Nanobody variants against a DUF45 domain-containing protein

The nanobody covers a patch of loops, strands and a short stretch of helix on its target, a DUF45 domain-containing protein from Actinomycetota. Acidic side chains share this surface with a tryptophan and several small or aliphatic residues. The structures described here, and every verdict on whether a mutation strengthens, weakens or preserves binding, are computed rather than measured.

Target sequence: MSDPTEVALTYEVEQKFAEAMPTRTLLMSEASTWLRDICEQEDLDVPHLDSHALPRRTEAVAIAETWCILINGVAPTQHTILHELAHLSCANKGHGKEFRTQLVSYIRRYVSLEHAAHLHSLFTSAQLSVEPFSATR

Starting nanobody: QVQLVESGGGLVQAGGSLRLSCAASGFTSRISGIIWFRRAPGKEREFVAAIVFSDGETSYTDSVKGRFTISRDHAKNTVSLQMNSLRPEDTAVYYCATRLRGERHLYWGQGTRVTVSA

Structure prediction before any mutation:
Amino acid sequence: MSDPTEVALTYEVEQKFAEAMPTRTLLMSEASTWLRDICEQEDLDVPHLDSHALPRRTEAVAIAETWCILINGVAPTQHTILHELAHLSCANKGHGKEFRTQLVSYIRRYVSLEHAAHLHSLFTSAQLSVEPFSATR
Amino acid sequence: QVQLVESGGGLVQAGGSLRLSCAASGFTSRISGIIWFRRAPGKEREFVAAIVFSDGETSYTDSVKGRFTISRDHAKNTVSLQMNSLRPEDTAVYYCATRLRGERHLYWGQGTRVTVSA
């Protein structure tokens, strides 16, 4: 389980990332298609993706027990979808090294190398653990 | 490893009811929720209902809300889907599925066929 300070820092980094290098906003139908494509490539069963009223300040939630991603609203960003998918694909819950590494990997593969390098640099600068970043040819 | 077995399918007239059961065996301590899906002829598998074991929270696809009820039997490792006011469009093979804690894939039962005649 991640330290509360570590959780807060991870969210702060992701906010800075979203402001500096926004990712695309998708319609729910686009998000559904995109998520299916990602899951095929990652050899994952496709989570149930749906819009749901969530508490204020909660953009989305992943529910591992029922393999779903719930979006607050109708237009998630690519970053938001990949954040929740990273939770579902990690063995441990929370916002630790495994989560941050998975999120950087998803951003690299499904958004861009430049976005991923930036996110990784922000994690590292905040002294949050994450696996080394490498460019693969 | 983990096995899920659905039962309770059959033929029923529109407006009727059926109760499906999902029984789990093997690695059951790692099961934290059960999901029901269905696949109608010629269509993709679709989410129907789900239950989280820790807090009892349930969710349903819109087309079944108010008609279907998912519940967990206190006898453990058995989840039921009570299907009322059945319609011909509910005709499908119904599957239960689960994720074992810490794993990235769902484990699926073999399915039980439900046919709703007009």
């Amino acid at each position: 389980m991640s330290d509360p300070t570590e959780v807060a820092l991870t969210y702060e980094v992701e906010q800075k990332f979203a402001e500096a290098m926004p990712t695309r906003t998708l319609l729910m139908s686009e998000a559904s298609t995109w998520l299916r494509d990602i899951c095929e490539q990652e050899d994952l069963d496709v989570p149930h993706l749906d819009s749901h009223a969530l508490p204020r300040r909660t953009e989305a939630v992943a529910i591992a027990e029922t393999w779903c991603i719930l979006i607050n609203g109708v237009a998630p960003t690519q970053h938001t979808i990949l954040h929740e998918l990273a939770h579902l694909s990690c063995a441990n819950k929370g916002h630790g090294k495994e989560f941050r590494t998975q999120l950087v990997s998803y951003i690299r593969r499904y958004v861009s190398l430049e976005h991923a390098a930036h996110l990784h640099s922000l994690f590292t600068s905040a002294q949050l653990s994450v696996e080394p970043f490498s460019a693969t040819r | 490893q983990v096995q899920l077995v659905e039962s309770g399918g059959g033929l029923v007239q529109a407006g009727g009811s059926l109760r499906l059961s999902c029984a789990a065996s093997g690695f059951t301590s790692r099961i934290s929720g059960i999901i029901w899906f269905r696949r109608a002829p010629g269509k993709e598998r679709e989410f129907v209902a789900a239950i989280v074991f820790s807090d009892g929270e349930t969710s349903y696809t819109d087309s079944v809300k108010g008609r279907f009820t998912i519940s967990r039997d206190h006898a453990k490792n058995t989840v039921s889907l009570q299907m009322n006011s059945l319609r011909p469009e509910d005709t499908a093979v119904y599957y239960c599925a689960t994720r074992l804690r810490g794993e990235r894939h769902l484990y699926w039962g073999q399915g039980t066929r439900v046919t709703v005649s007009a």

Residues are numbered sequentially along each chain, not by an antibody scheme. Each trial alters the best design so far, called the parent sequence, and is compared with it.

The first trial makes I35T in CDR1, where the binder's Ile35 rests against target Thr66. Predicted affinity decreases, and the mutation is dropped. The variant cannot be placed reliably on the target, so its contacts are unknown. Threonine keeps the branched shape of isoleucine but is smaller and more polar, which probably makes it a poorer packing partner here.

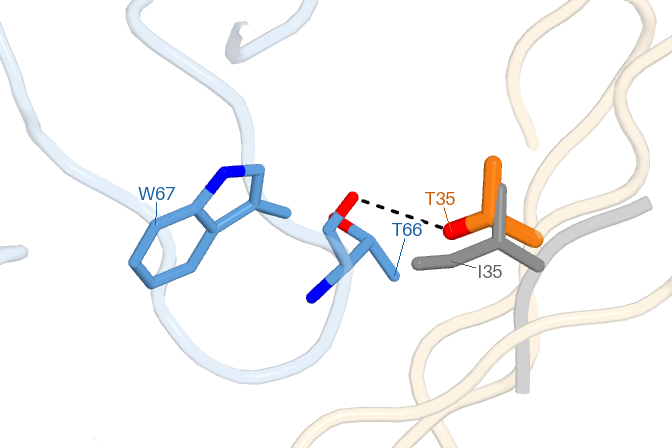
I35T beside target Thr66 and Trp67, with the old side chain in gray, the new one in orange and target residues in blue. Each close-up shows one of several predicted models, with close polar atoms joined by dashes; the text follows the consensus of the predictions, so the two can differ.

In CDR3, L106S replaces a leucine that lies against target Asp45 and Trp67 and hydrogen-bonds to Asp45 through its own backbone. The result is a large predicted loss, so Leu106 stays. No dependable bound structure emerges. Serine could in principle make the same backbone bond, which suggests that the missing ingredient is the leucine side chain against the tryptophan ring.

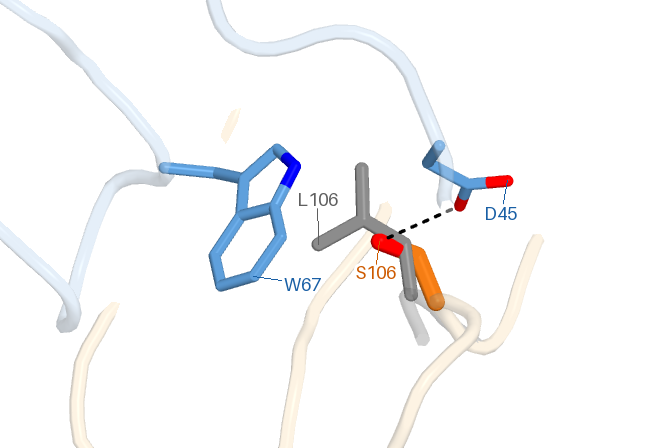
L106S with target Asp45 and Trp67.

H105K changes the neighboring CDR3 residue, a histidine that contacts target Asp43 and hydrogen-bonds to its backbone. The modelled interaction is about as strong as before, and the parent sequence is retained. Lysine forms a salt bridge with the same aspartate, apparently trading one polar contact for another of similar worth.

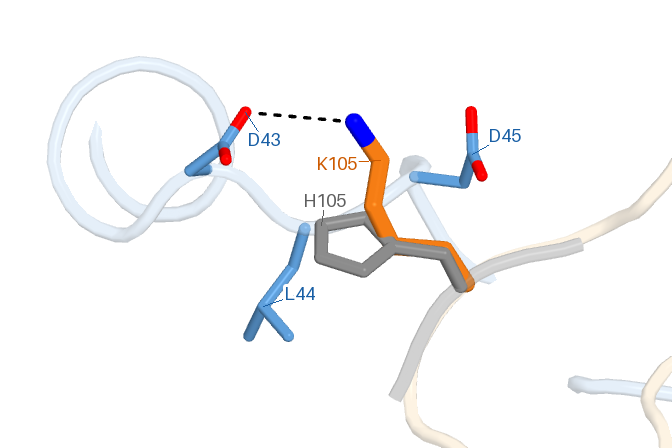
H105K with target Asp43, Leu44 and Asp45.

The next trial, S32E, alters a CDR1 serine that sits against target Glu65. Predicted affinity increases, and Glu32 enters the parent sequence. The new glutamate also lies against Glu65, bringing like charges together, while the salt bridge between the binder's framework Glu44 and target Arg36 disappears. Both changes would ordinarily be unfavorable, so the contacts do not explain the gain.

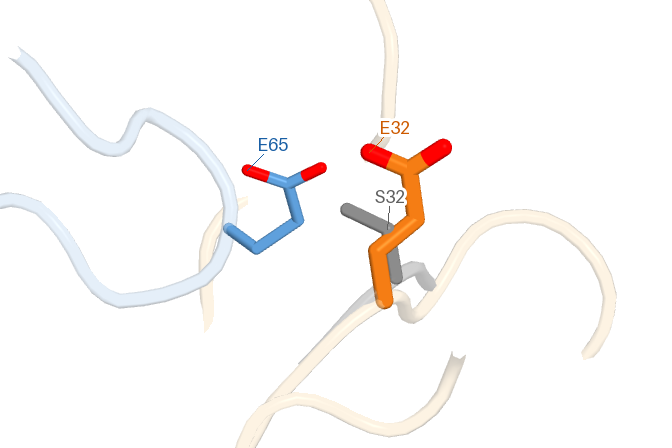
S32E next to target Glu65.

I34T and L106T are tried together. The binder's Ile34, in CDR1, only grazes target Thr66, whereas its Leu106 is seated against target Asp45 and Trp67. The pair is expected to reduce affinity greatly and is discarded. There is no trustworthy model of the complex, and neither mutation is isolated, although the result agrees with the earlier cost of a small polar residue at position 106.

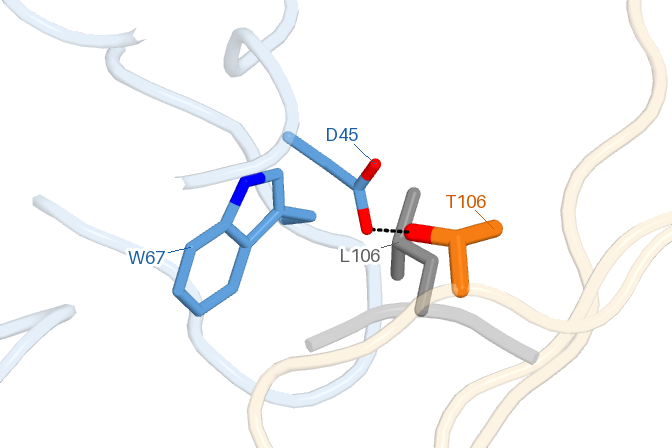
L106T with target Asp45 and Trp67.

In CDR2, I51L exchanges an isoleucine that makes only marginal contact with target Thr66 for its isomer. Predicted affinity is essentially unchanged, and Ile51 is kept. Leucine is just as peripheral, which probably explains the tolerance. The salt bridge from binder Glu44 to target Arg36 returns without evident benefit, another hint that it matters little.

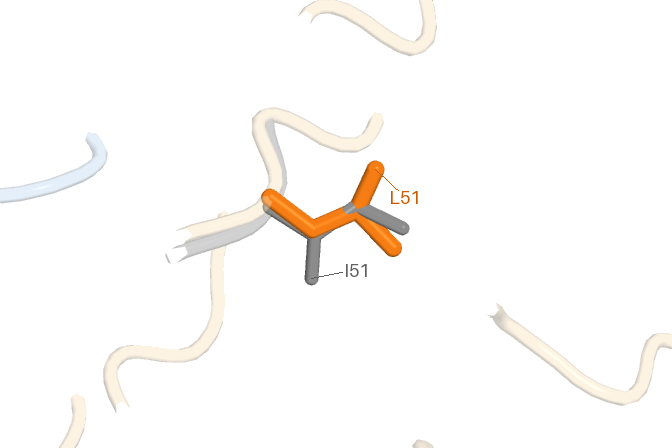
I51L, with no target residue near enough to be drawn.

V52Y puts a large aromatic residue in place of the CDR2 valine that leans on target Glu65. The modelled interaction gets much weaker, and the valine remains. The variant has no well-defined position on the target. A plausible reading is that a tyrosine ring cannot fit where the compact valine meets the target loop.

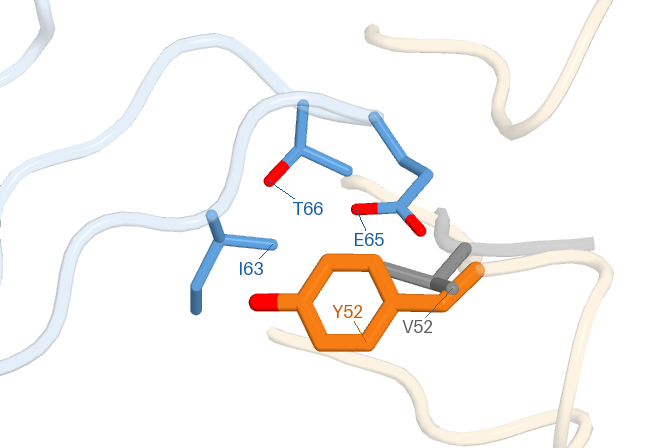
V52Y with target Ile63, Glu65 and Thr66.

R104G removes the side chain of a CDR3 arginine that, in the current parent sequence, contacts target Ser89 and hydrogen-bonds to its backbone. This brings a predicted gain, and Gly104 is carried forward with Glu32. The glycine lightly brushes target Leu44, Trp67, Leu88, Ser89 and Ala91. Elsewhere, the binder's framework Trp108 now lies against target Asp45 and hydrogen-bonds to it, while binder His105 loses its bond to target Asp43. Removing the long side chain may let CDR3 settle into a better overall fit.

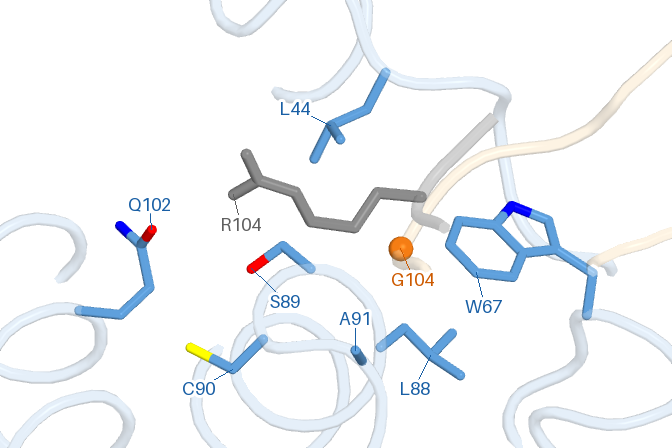
R104G among target residues including Leu44, Trp67, Leu88, Ser89 and Ala91.

H105R revisits the CDR3 histidine, which by now only skims target Asp45 and Trp67. Predicted affinity decreases sharply, so His105 stays. Arginine makes just a glancing contact with Trp67, too small a difference to explain the loss. Lysine was tolerated here when this position reached target Asp43, so the cost may come from the altered loop setting or from the shape of arginine, rather than from positive charge alone.

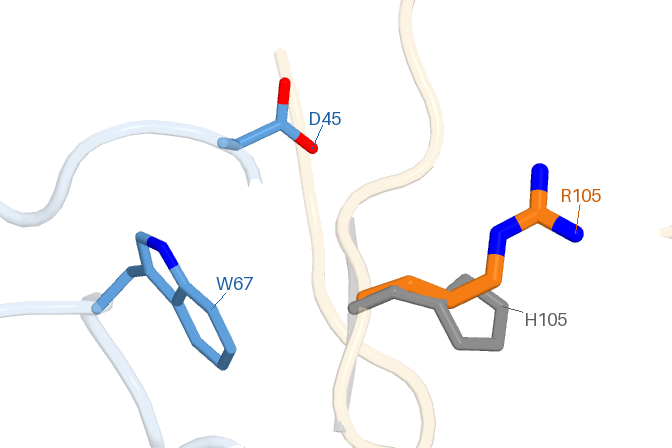
H105R with target Asp45 and Trp67.

Another trial combines E32Y, at the CDR1 glutamate beside target Glu65, with L106I, at the CDR3 leucine on target Asp45 and Trp67. Together they are expected to hurt binding badly, and neither is adopted. The bound arrangement is too uncertain to interpret. Extra bulk at position 32, different branching at position 106, or both could be responsible.

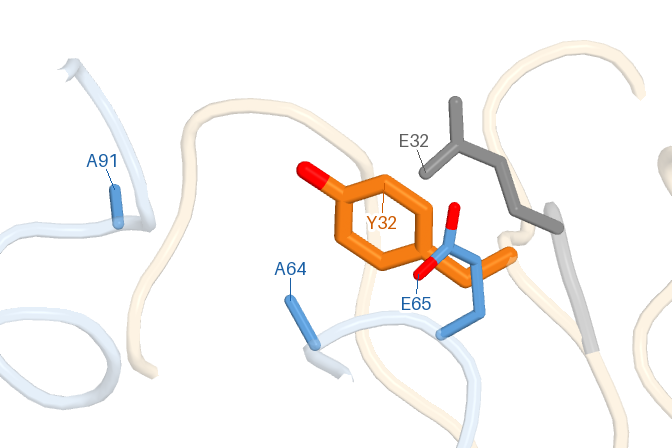
E32Y, with the variant laid onto the earlier design's pose, near target Ala64, Glu65 and Ala91.

G102E and G104A replace two CDR3 glycines at once. Gly102 lies at the fringe of target Ala91 and Lys93, and Gly104 loosely borders the target patch around Trp67 and Ser89. The modelled interaction gets stronger, and both mutations join the parent sequence. Ala104 now nestles against target Ser89, while Glu102 only grazes target Ala91. Binder Trp108 keeps its hydrogen bond to target Asp45 but loses its close packing there. The alanine methyl may fill a small gap, and replacing glycines may stiffen the loop, but the credit cannot be assigned to either mutation.

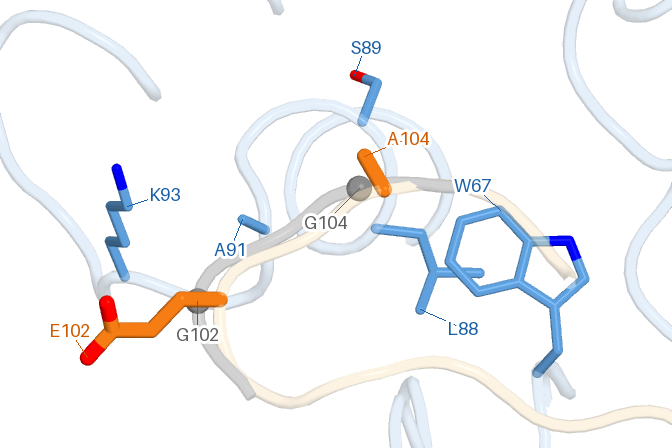
G104A and G102E with target Trp67, Leu88, Ser89, Ala91 and Lys93.

L106I is then made alone, again replacing the leucine that rests on target Asp45 and Trp67. The predicted loss is large, and leucine is retained. Isoleucine touches the same residues and preserves the backbone bond, but the hydrogen bond from binder Trp108 to target Asp45 is gone. Branching closer to the backbone may disturb the local fit. Taken with the serine and threonine variants, this suggests that the site needs the shape of leucine as well as its hydrophobicity.

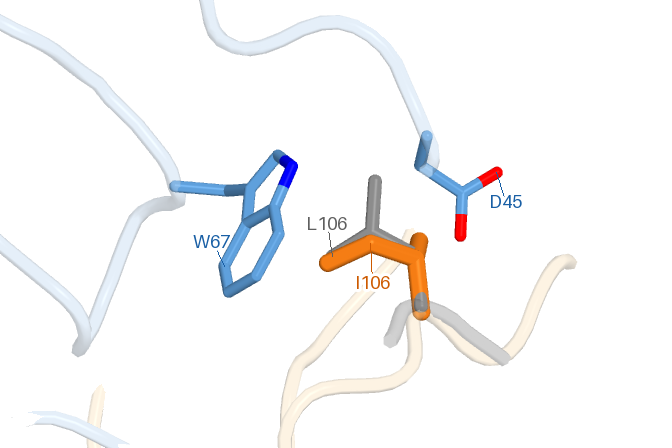
L106I with target Asp45 and Trp67.

E103R reverses the charge of a CDR3 glutamate that scarcely reaches target Ala91. The mutation is expected to reduce affinity and is not kept. Arginine has the same faint contact, so the contacts offer no explanation. An effect on the loop's own conformation or charge balance is possible.

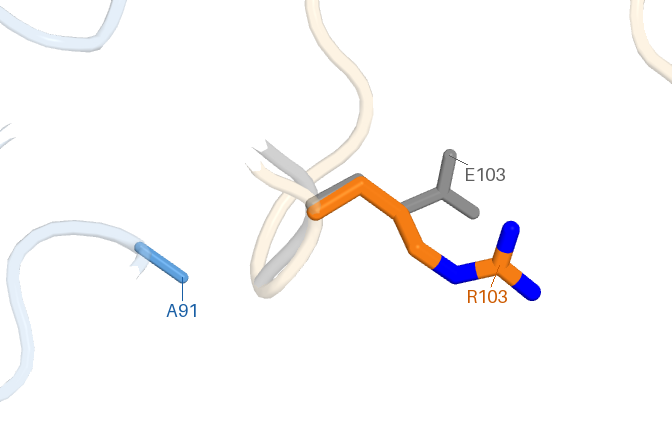
E103R near target Ala91.

Back in CDR1, E32G strips away the glutamate side chain lying against target Glu65. Predicted affinity holds about level, and the parent sequence keeps Glu32. Glycine hardly meets Glu65, and binder Val52 also loses its packing against that residue. Relief of charge repulsion may offset the lost contact, though that leaves the earlier advantage of glutamate over serine unexplained.

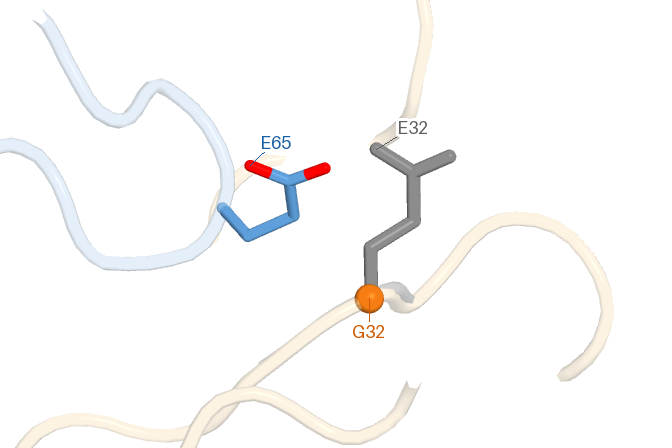
E32G next to target Glu65.

E32L swaps the same glutamate, still beside target Glu65, for a hydrophobic residue of similar size. The modelled interaction becomes far weaker, and the mutation is set aside. Leucine keeps the contact with Glu65, and binder Trp108 regains its packing against target Asp45, so the contacts do not account for the loss. Since glutamate and glycine both serve, the trouble may be a bulky nonpolar group next to a carboxylate that favors water.

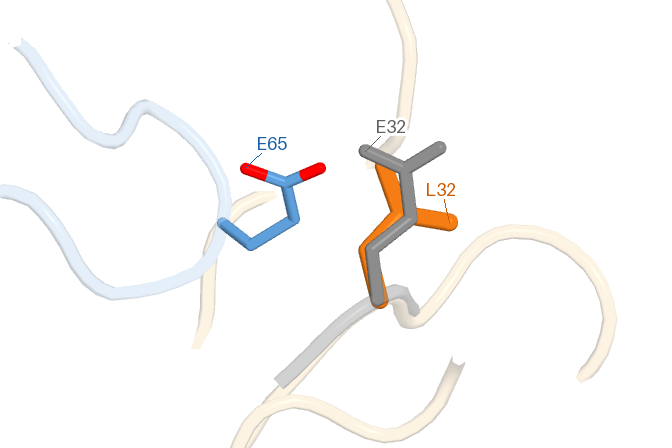
E32L next to target Glu65.

E102M replaces the CDR3 glutamate at position 102, which has only a slight contact with target Ala91. Predicted affinity decreases greatly, and Glu102 stays. The variant yields no reliable complex, and the old contact is too slight to explain why. With glycine and glutamate both compatible with a bound structure, a long hydrophobic side chain here may favor a different loop conformation.

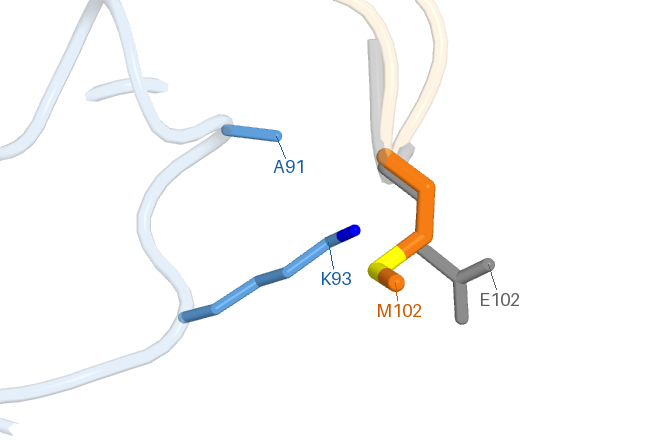
E102M, with the variant laid onto the earlier design's pose, near target Ala91 and Lys93.

The best design overall is the one produced by the G102E and G104A trial. It differs from the start by S32E, G102E and R104A, its interface is modelled with confidence, and its predicted gain over the starting nanobody is large.

Final nanobody: QVQLVESGGGLVQAGGSLRLSCAASGFTSRIEGIIWFRRAPGKEREFVAAIVFSDGETSYTDSVKGRFTISRDHAKNTVSLQMNSLRPEDTAVYYCATRLREEAHLYWGQGTRVTVSA

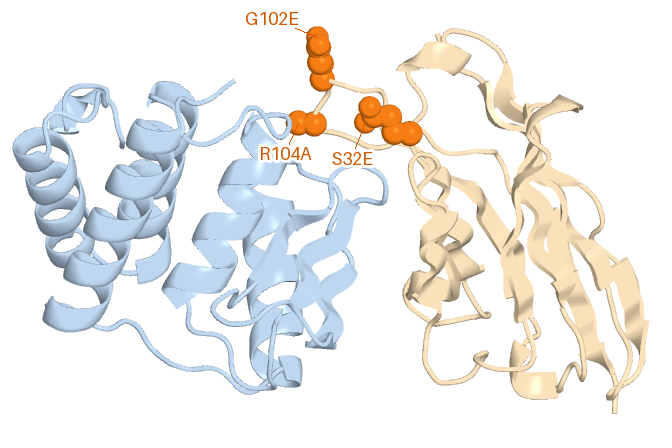
The whole final complex, with the target in pale blue, the binder in pale orange and the side chains that differ from the start as orange spheres.

Against this target, the predictions favor a binder whose CDR3 is anchored around target Asp45 and Trp67. Binder Leu106 is the clearest requirement, since even isoleucine is a poor substitute. It is flanked by binder Trp108, which hydrogen-bonds to target Asp45, and binder Arg99, which lies against target Ala64 and Trp67 and bonds to the Ala64 backbone. The binder's Phe47 and Ala50 meet target His48 and Thr66, respectively. None of these four supporting residues is varied, so their importance is inferred from the structure alone.

Elsewhere on the binder, the predictions favor a small residue at 104 facing target Ser89, isoleucine over threonine at 35 against target Thr66, and a compact valine at 52 against target Glu65. Glutamate or glycine suits position 32, and glutamates are best kept at 102 and 103 despite their minimal contact. The choices expected to hurt are small polar or beta-branched residues at 106, tyrosine at 52, leucine at 32, methionine at 102, and arginine at 103, 104 or 105, even though the target patch carries acidic side chains.